A glutamate on one helix of the target lies against three neighboring residues of a nanobody's CDR3 loop. The target is an EthD domain-containing protein from the Leotiomyceta fungi, and the sequence shown may be just one domain of it. Every structure here is a model, and every effect on binding is predicted from those models rather than measured.

Target: MTATYTNLYPREAEFNGNYYVNTHMALAAELLGPSVLVSWELYRLPDDAPFSYEIAVTWASAEARQRALESDAGQTLARDVVNFSRMPPIVMLRRPLACGGP

Starting nanobody: QVQLVETGGGLVQTGGSLRLSCKASGRTGLIYSVGWFRQAPGKERDFVAKITWSDGSTTYADSVKGRFTISRDNASNMVYLLMNNLKPEDTAVYYCAADLLPFGRLTSSKVYQYWGQGTQVTVSS

The predicted pose of the binder on its target:
């Protein structure tokens, strides 16, 4: 079962979206591959929100994510955070509850 | 870009107490959590305790619950490990470590990016 995590970056983190998209996530795709890192979505939040950006990251499973974070690839990606943020994000596993539409 | 330095190790008798200190410097705004680990000769590094930087929440290994207390001083970027009722099996090199991202099991040494040099704790009988 895939697992999607919401990552929220505080406004004070001075998040560099261009680096994240063009360098960090390109590196993540190279190191992890599509069997581990399924997809991601970056959102810019309103100027009056306490967070400036949200990234939804979908992993093949929570277990695959844990193994990735414990790997050499995970260490490389964790250390790369210094290049796009001044602060760690808040991270939450999303648990689907409902969906709807007209 | 984060440096950690442990102090406070030493020799203490069974039943005694010791307080370890970890000074964080550099880009400390990147720290998500700080943990203490220990390594006895011939053994792997074992989790001892951790504290989350933002909310101060703590987690302890079962072997130290009730005896050890982790705390932090936000103003000084210090993390402390107060070790009470020490036992010979607590003898080890104690390391502090910093984790930059809340993505893994915080008890695994493999998810921490920065490590101190270690401080020796020896508990004599």
């Amino acid at each position: 079962m895939t697992a999607t995590y919401t990552n929220l970056y505080p406004r004070e983190a001075e998040f560099n979206g261009n680096y994240y998209v063009n360098t960090h996530m390109a590196l993540a795709a190279e190191l992890l591959g599509p069997s581990v890192l399924v997809s991601w979505e970056l959102y810019r939040l309103p100027d009056d929100a306490p967070f400036s950006y949200e990234i939804a990251v979908t992993w093949a499973s929570a277990e695959a994510r844990q193994r990735a974070l414990e790997s050499d690839a995970g260490q490389t990606l964790a250390r790369d955070v210094v290049n796009f943020s001044r602060m760690p994000p808040i991270v939450m596993l999303r648990r689907p509850l409902a969906c709807g539409g007209p | 870009q984060v440096q950690l330095v442990e102090t406070g190790g030493g020799l203490v008798q069974t039943g005694g107490s010791l307080r370890l200190s970890c000074k964080a410097s550099g880009r400390t705004g990147l720290i998500y959590s700080v943990g203490w680990f220990r390594q006895a000769p011939g053994k792997e590094r074992d989790f001892v305790a951790k504290i989350t930087w933002s909310d101060g929440s703590t987690t302890y290994a079962d072997s130290v619950k009730g005896r050890f207390t982790i705390s932090r001083d936000n103003a000084s970027n210090m993390v402390y490990l107060l070790m009470n009722n020490l036992k010979p099996e607590d003898t080890a090199v104690y390391y502090c470590a910093a984790d930059l991202l809340p993505f893994g099991r915080l008890t695994s040494s493999k998810v921490y990016q920065y490590w101190g040099q270690g401080t020796q704790v020896t508990v004599s009988s």

Numbering is sequential along each chain, with no antibody scheme applied. The glutamate is target E70. The nanobody's CDR3 follows the helices from target L69 to V81 and reaches P89 and V91, while its CDR1 covers target V82 and the loop from S85 to P88. Edits always refer to the nanobody.

## Positions 101 and 104

What do L101W/G104H do in CDR3? The calculation disfavors the pair. L101 rests against target A78, V81 and P89, and G104 grazes target Q66 and L69. With both enlarged, no reliable pose emerges. Crowding is plausible, though either ring could be responsible.

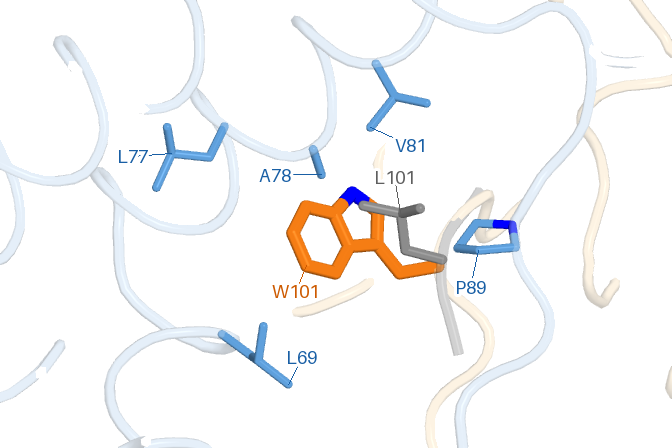
L101W near target A78, V81 and P89, with the old side chain gray, the new one orange and target residues blue. Each close-up shows one of several predicted models, with close polar atoms joined by dashes; the discussion ignores those that don't recur across predictions.

## Position 113

How does Q113N, which shortens a CDR3 amide, fare? It is disfavored. Q113 lies against target A78 and R79, and its backbone hydrogen-bonds to R79. The shorter side chain may lose some of that packing, but the model is too uncertain to tell.

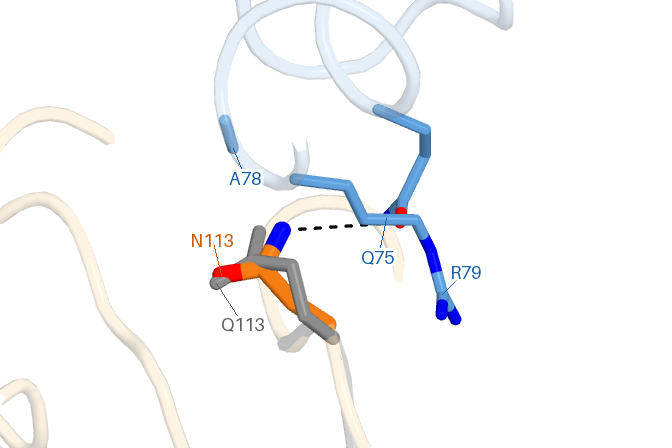
Q113N with target Q75, A78 and R79.

## Position 110

What about reversing a CDR3 charge with K110E? The calculation disfavors it. K110 leans on target E70 and makes a backbone hydrogen bond to target Q75. The variant has no dependable pose, though repulsion between adjacent glutamates is a reasonable guess.

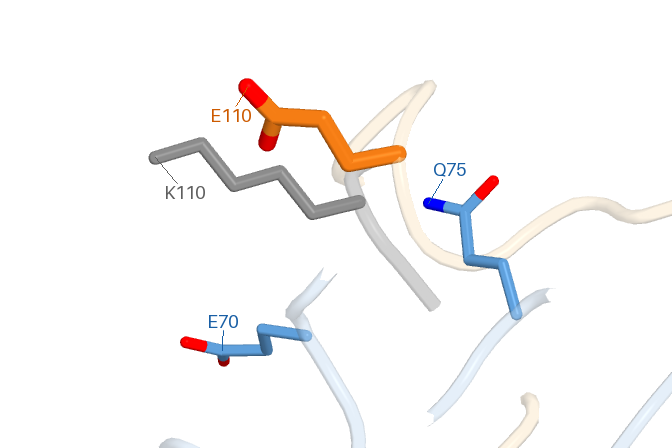
K110E beside target E70 and Q75.

## Positions 27 and 100

Do two aromatics, R27Y/L100F, suit the site? Together they are disfavored. In CDR1, R27 hydrogen-bonds to the backbone of target V82 and S85, a job for which tyrosine has fewer donors. In CDR3, L100 only brushes target A78 and P88. The new pose is uncertain, and the two effects cannot be separated.

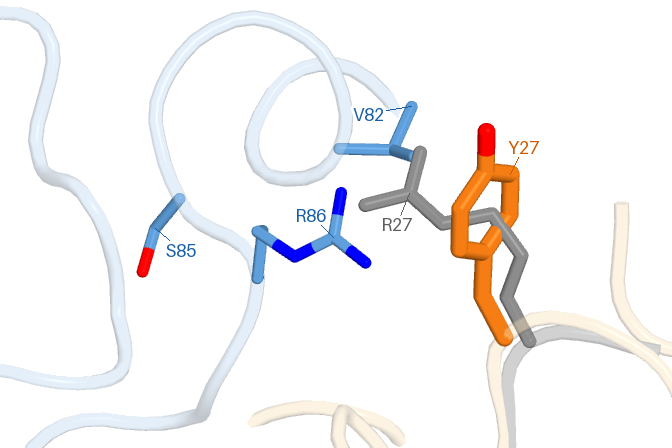
R27Y near target V82, S85 and R86.

## Position 112

What happens with Y112R in CDR3? This design is disfavored too. Y112 hydrogen-bonds to target Q75 through its backbone, which arginine could also do, yet the model finds no convincing pose. The old contact does not explain the result.

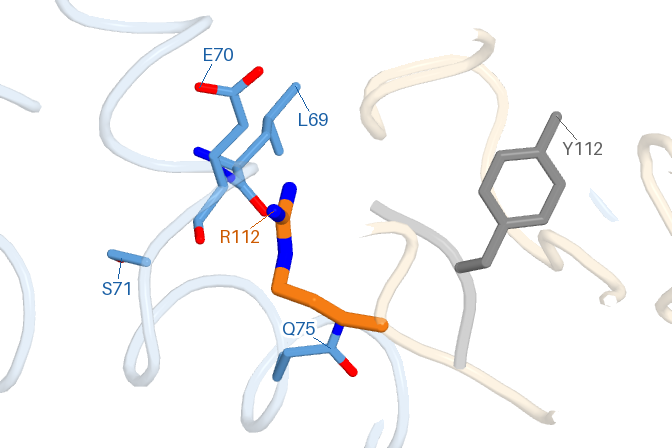
Y112R laid onto the earlier design's pose, with target L69, E70 and Q75.

## Positions 103 and 110

Can CDR3 take the polar pair F103D/K110N? The calculation disfavors it, and the pose is unresolved. F103 sits on target L69, a greasy partner for a charged aspartate, while asparagine lacks K110's long, positive side chain beside target E70. Either mismatch could matter.

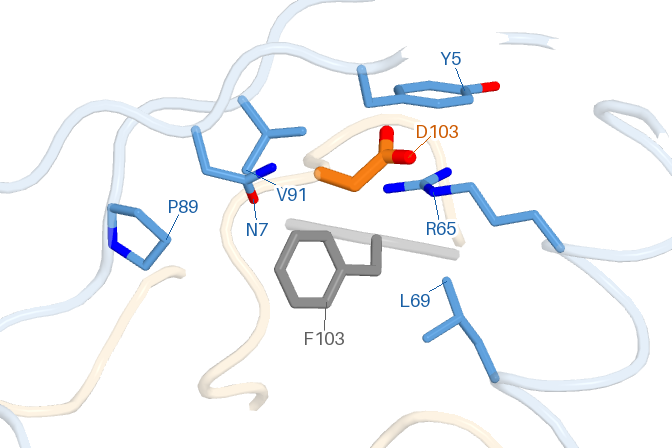
F103D laid onto the earlier design's pose, with target R65, L69, P89 and V91.

## Position 103

How about a larger ring, F103W? It is favored by the calculation and becomes the best design so far. Tryptophan keeps phenylalanine's contact with target L69 and also reaches target A78. Covering more nonpolar surface probably accounts for the gain.

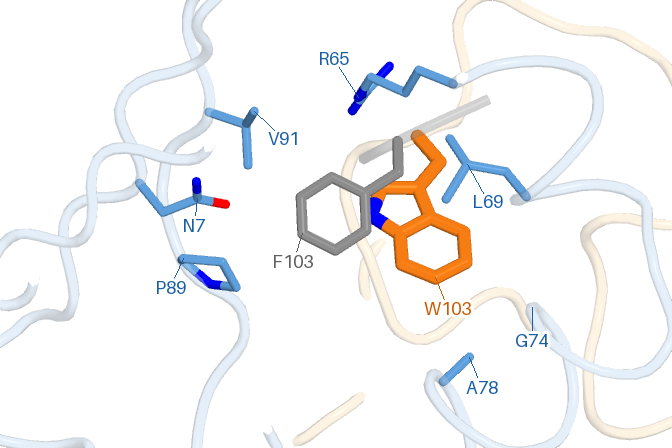
F103W among target L69, A78, P89 and V91.

## Positions 34 and 113

With W103 in place, what do V34M/Q113N do? They are strongly disfavored. V34, in CDR1, has no lasting contact with the target, while Q113 meets target A78 and R79. Methionine might disturb the nanobody's own packing, but without a trustworthy pose that is speculation.

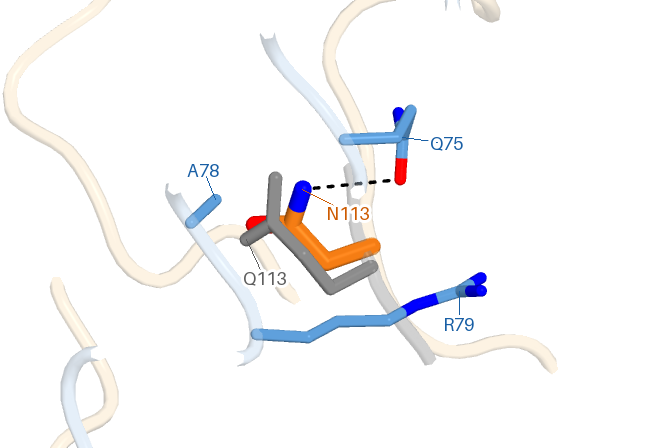
Q113N alongside target Q75, A78 and R79.

## Positions 99 and 113

And D99G/Q113N? The calculation favors this pair, and both edits join W103 in the best design so far. N113 gives up the packing on target A78 and R79, keeps the backbone bond to R79, and adds a hydrogen bond to target Q75. Position 99, at the base of CDR3, makes no steady target contact before or after.

Q113N has appeared in two disfavored designs, so its value seems to depend on context. Glycine may let the loop settle differently, though D99G is never tested alone.

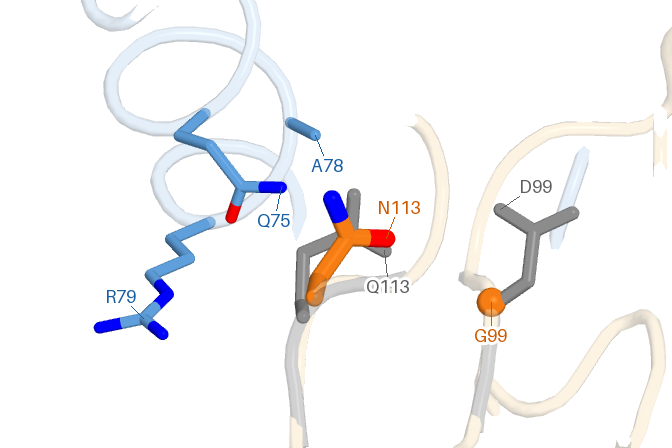
Q113N and D99G, with target Q75, A78 and R79.

## Positions 105 and 114

What comes of R105F/Y114E in CDR3? The pair is disfavored. R105 forms a salt bridge with target E70, whereas phenylalanine merely grazes target Q66. Y114 lightly touches target R79 and V82, and glutamate only skims R79. The nanobody's R27 also loses its bond to target S85. The missing salt bridge is a likely cost, though it is not isolated.

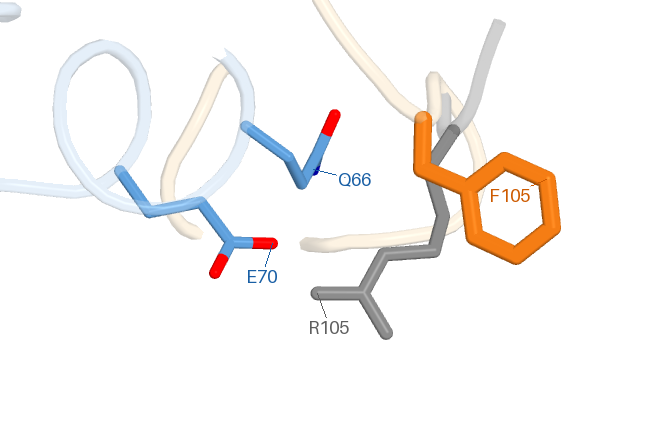
R105F near target Q66 and E70.

## Position 33

Does S33A in CDR1 matter? The calculation is essentially indifferent, and S33 stays. Neither serine nor alanine is in steady contact with the target, so the hydroxyl appears to add little.

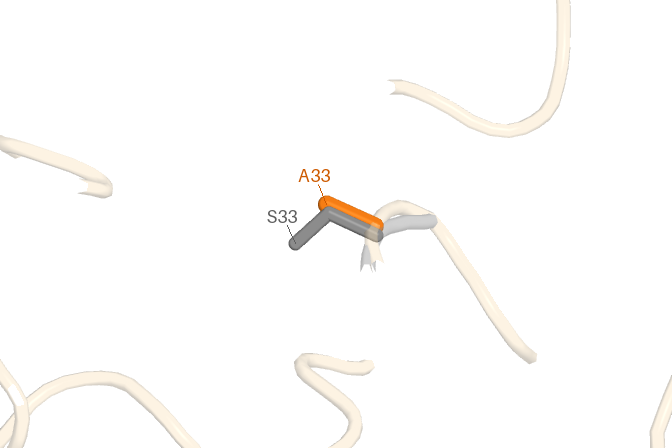
S33A, with no target residue close enough to draw.

## Position 112 again

Can leucine replace the ring, as Y112L? The calculation strongly disfavors it. The backbone bond to target Q75 survives. Elsewhere R27 loses its bond to target S85, while R27, R105 and V111 gain contacts with target V82, Q66 and L69, respectively. These shifts hardly explain so large a drop. Perhaps tyrosine supports the shape of CDR3.

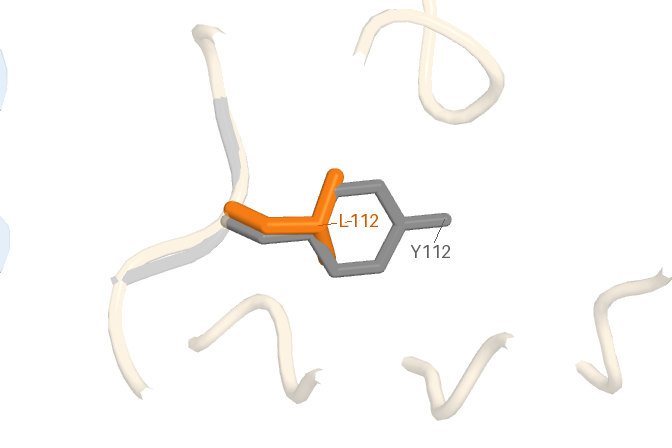
Y112L, with no target residue near enough to show.

## Positions 29 and 30

How does CDR1 respond to G29R/L30Y? The design is heavily disfavored. G29 skims target R86, M87 and P88, and arginine there puts a positive charge close to R86. Y30 keeps leucine's contacts with target V82 and R86 but loses M87. R27 also loses its bonds to the backbone of target V82 and S85. Repulsion and a poorer fit may together outweigh the contacts CDR3 gains with target Q66, L69 and V81.

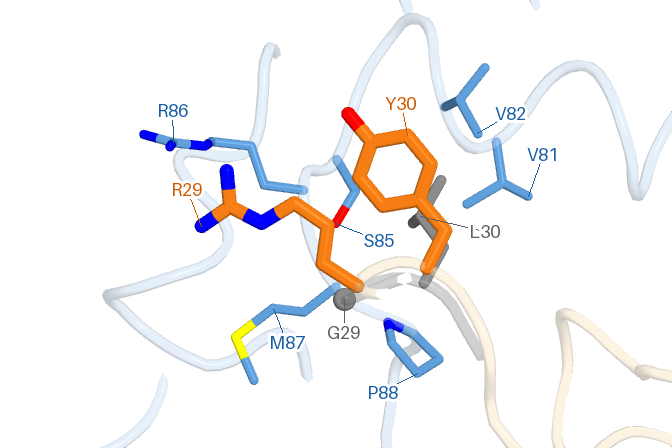
L30Y and G29R against target V82, S85, R86 and M87.

## Lysine at 112

What does Y112K do? It is strongly disfavored, with no clear pose in which to look for the backbone bond to target Q75. Arginine, leucine and lysine all fall short of tyrosine, which suggests a role for its side chain beyond direct contact.

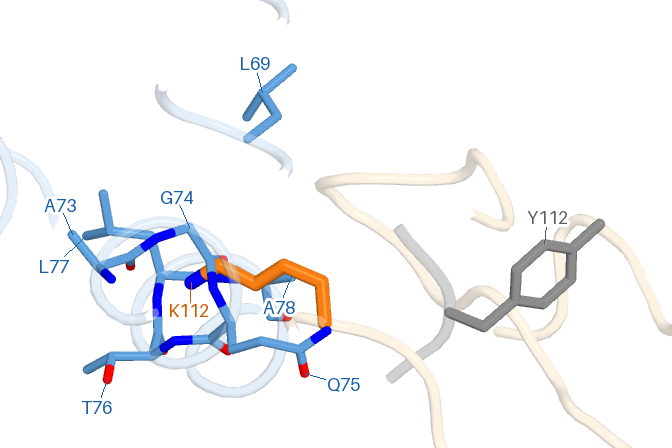
Y112K laid onto the earlier design's pose, with target L69, G74, Q75 and A78.

## Positions 103 and 104

What about W103V/G104S? The calculation favors them, and both enter the best design so far. Valine still rests on target L69, and S104 hydrogen-bonds to target Q66, where glycine had no steady contact. The backbones of P102 and R105 gain bonds to target R65 and Q66, respectively. R27 loses its bond to target S85 but now lies against V82.

A smaller nonpolar residue may let the loop nestle against the helix, although neither edit can claim the credit alone.

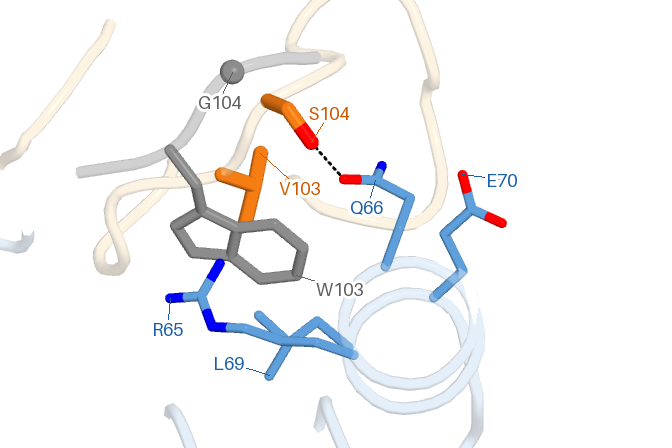
W103V and G104S beside target R65, Q66, L69 and E70.

## Positions 29 and 105

How do two histidines, G29H/R105H, fare? They are strongly disfavored. H29 brushes target R86, M87 and P88, much as glycine does. R105 bridges to both target E63 and E70, packs against Q66 and bonds to it through the backbone. The shorter, mostly neutral H105 only grazes Q66. That loss is the likelier cause, and V111's added contact with target L69 does not offset it.

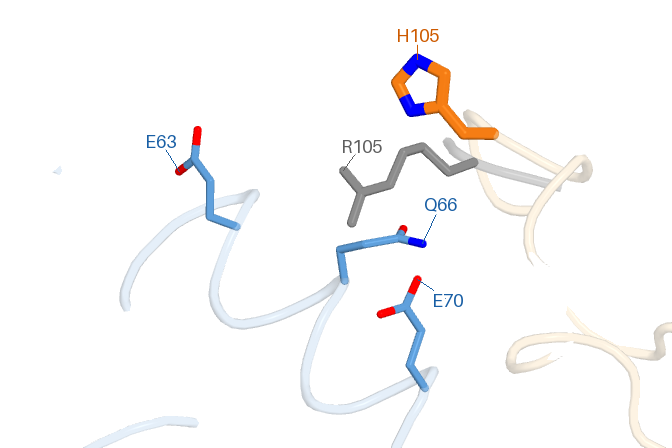
R105H with target E63, Q66 and E70.

## Positions 108 and 114

What do the charges of S108R/Y114D bring to CDR3? The calculation disfavors the combination. R108 replaces serine's hydrogen bond to target E70 with packing and a salt bridge, and the nanobody's Q1 and N113 gain contacts with target R79 and A78, respectively. But D114 loses tyrosine's packing on R79. That may be the cost, or another arginine may add little where R105 already pairs with E70.

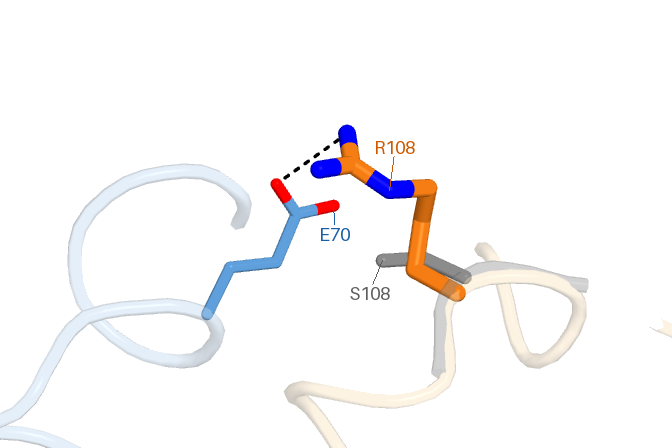
S108R next to target E70.

## Positions 104 and 113

What is the effect of S104A/N113Y? This pair is disfavored. A104 bonds to target Q66 through its backbone in place of serine's hydrogen bond. Y113 keeps the backbone bond to target R79, bonds to the backbone of target L69 and packs against Q75 and A78, but loses asparagine's bond to Q75. Nearby nonpolar contacts rearrange, and R105 and Y112 lose their backbone bonds to target Q66 and Q75. The edits may be loosening the loop's polar network.

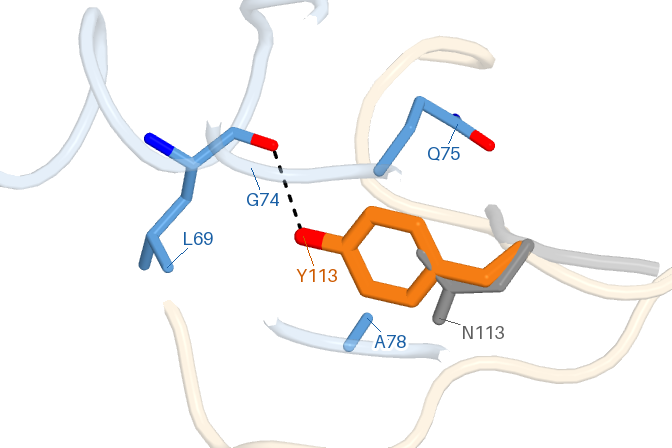
N113Y among target L69, G74, Q75 and A78.

## What the target wants

The best design overall carries D99G/F103V/G104S/Q113N. The calculation favors it over the start by a wide margin, and its modelled interface is confident.

Final nanobody: QVQLVETGGGLVQTGGSLRLSCKASGRTGLIYSVGWFRQAPGKERDFVAKITWSDGSTTYADSVKGRFTISRDNASNMVYLLMNNLKPEDTAVYYCAAGLLPVSRLTSSKVYNYWGQGTQVTVSS

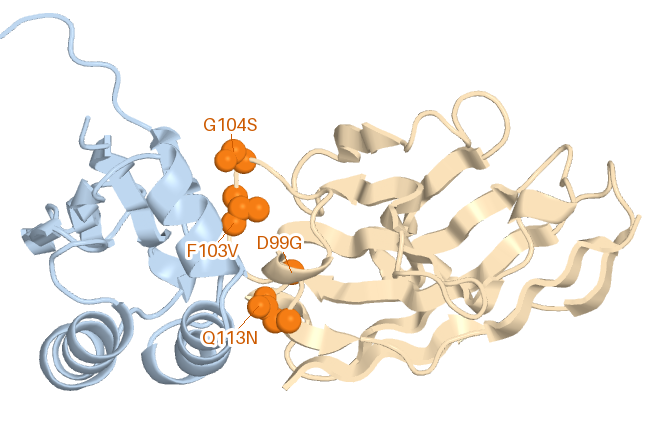
The final complex, with the target pale blue, the nanobody pale orange and side chains that differ from the start as orange spheres.

The predictions favor a CDR3 that matches the helices' alternating chemistry. Target E63 and E70 suit a long, positive side chain at 105, with K110 and S108 also beside E70. Target L69 suits a nonpolar residue at 103, either tryptophan or valine paired with a serine at 104 that bonds to target Q66. Asparagine at 113 reaches target Q75, but is favored only alongside G99. Tyrosine is preferred at 112, even though its contact is through the backbone.

The best design also retains L101 and P102 on target A78, P89 and V91, Y114 on target R79, and R27, L30 and Y32 along target V82 and R86 to P88.

The predictions argue against a negative charge beside target E70 and, less certainly because the edits came in pairs, against a positive charge near target R86, bulkier residues at 29, 30 or 101, and acids at 103 or 114. A new salt bridge or extra packing does not guarantee better predicted binding, especially when other contacts are lost along the way.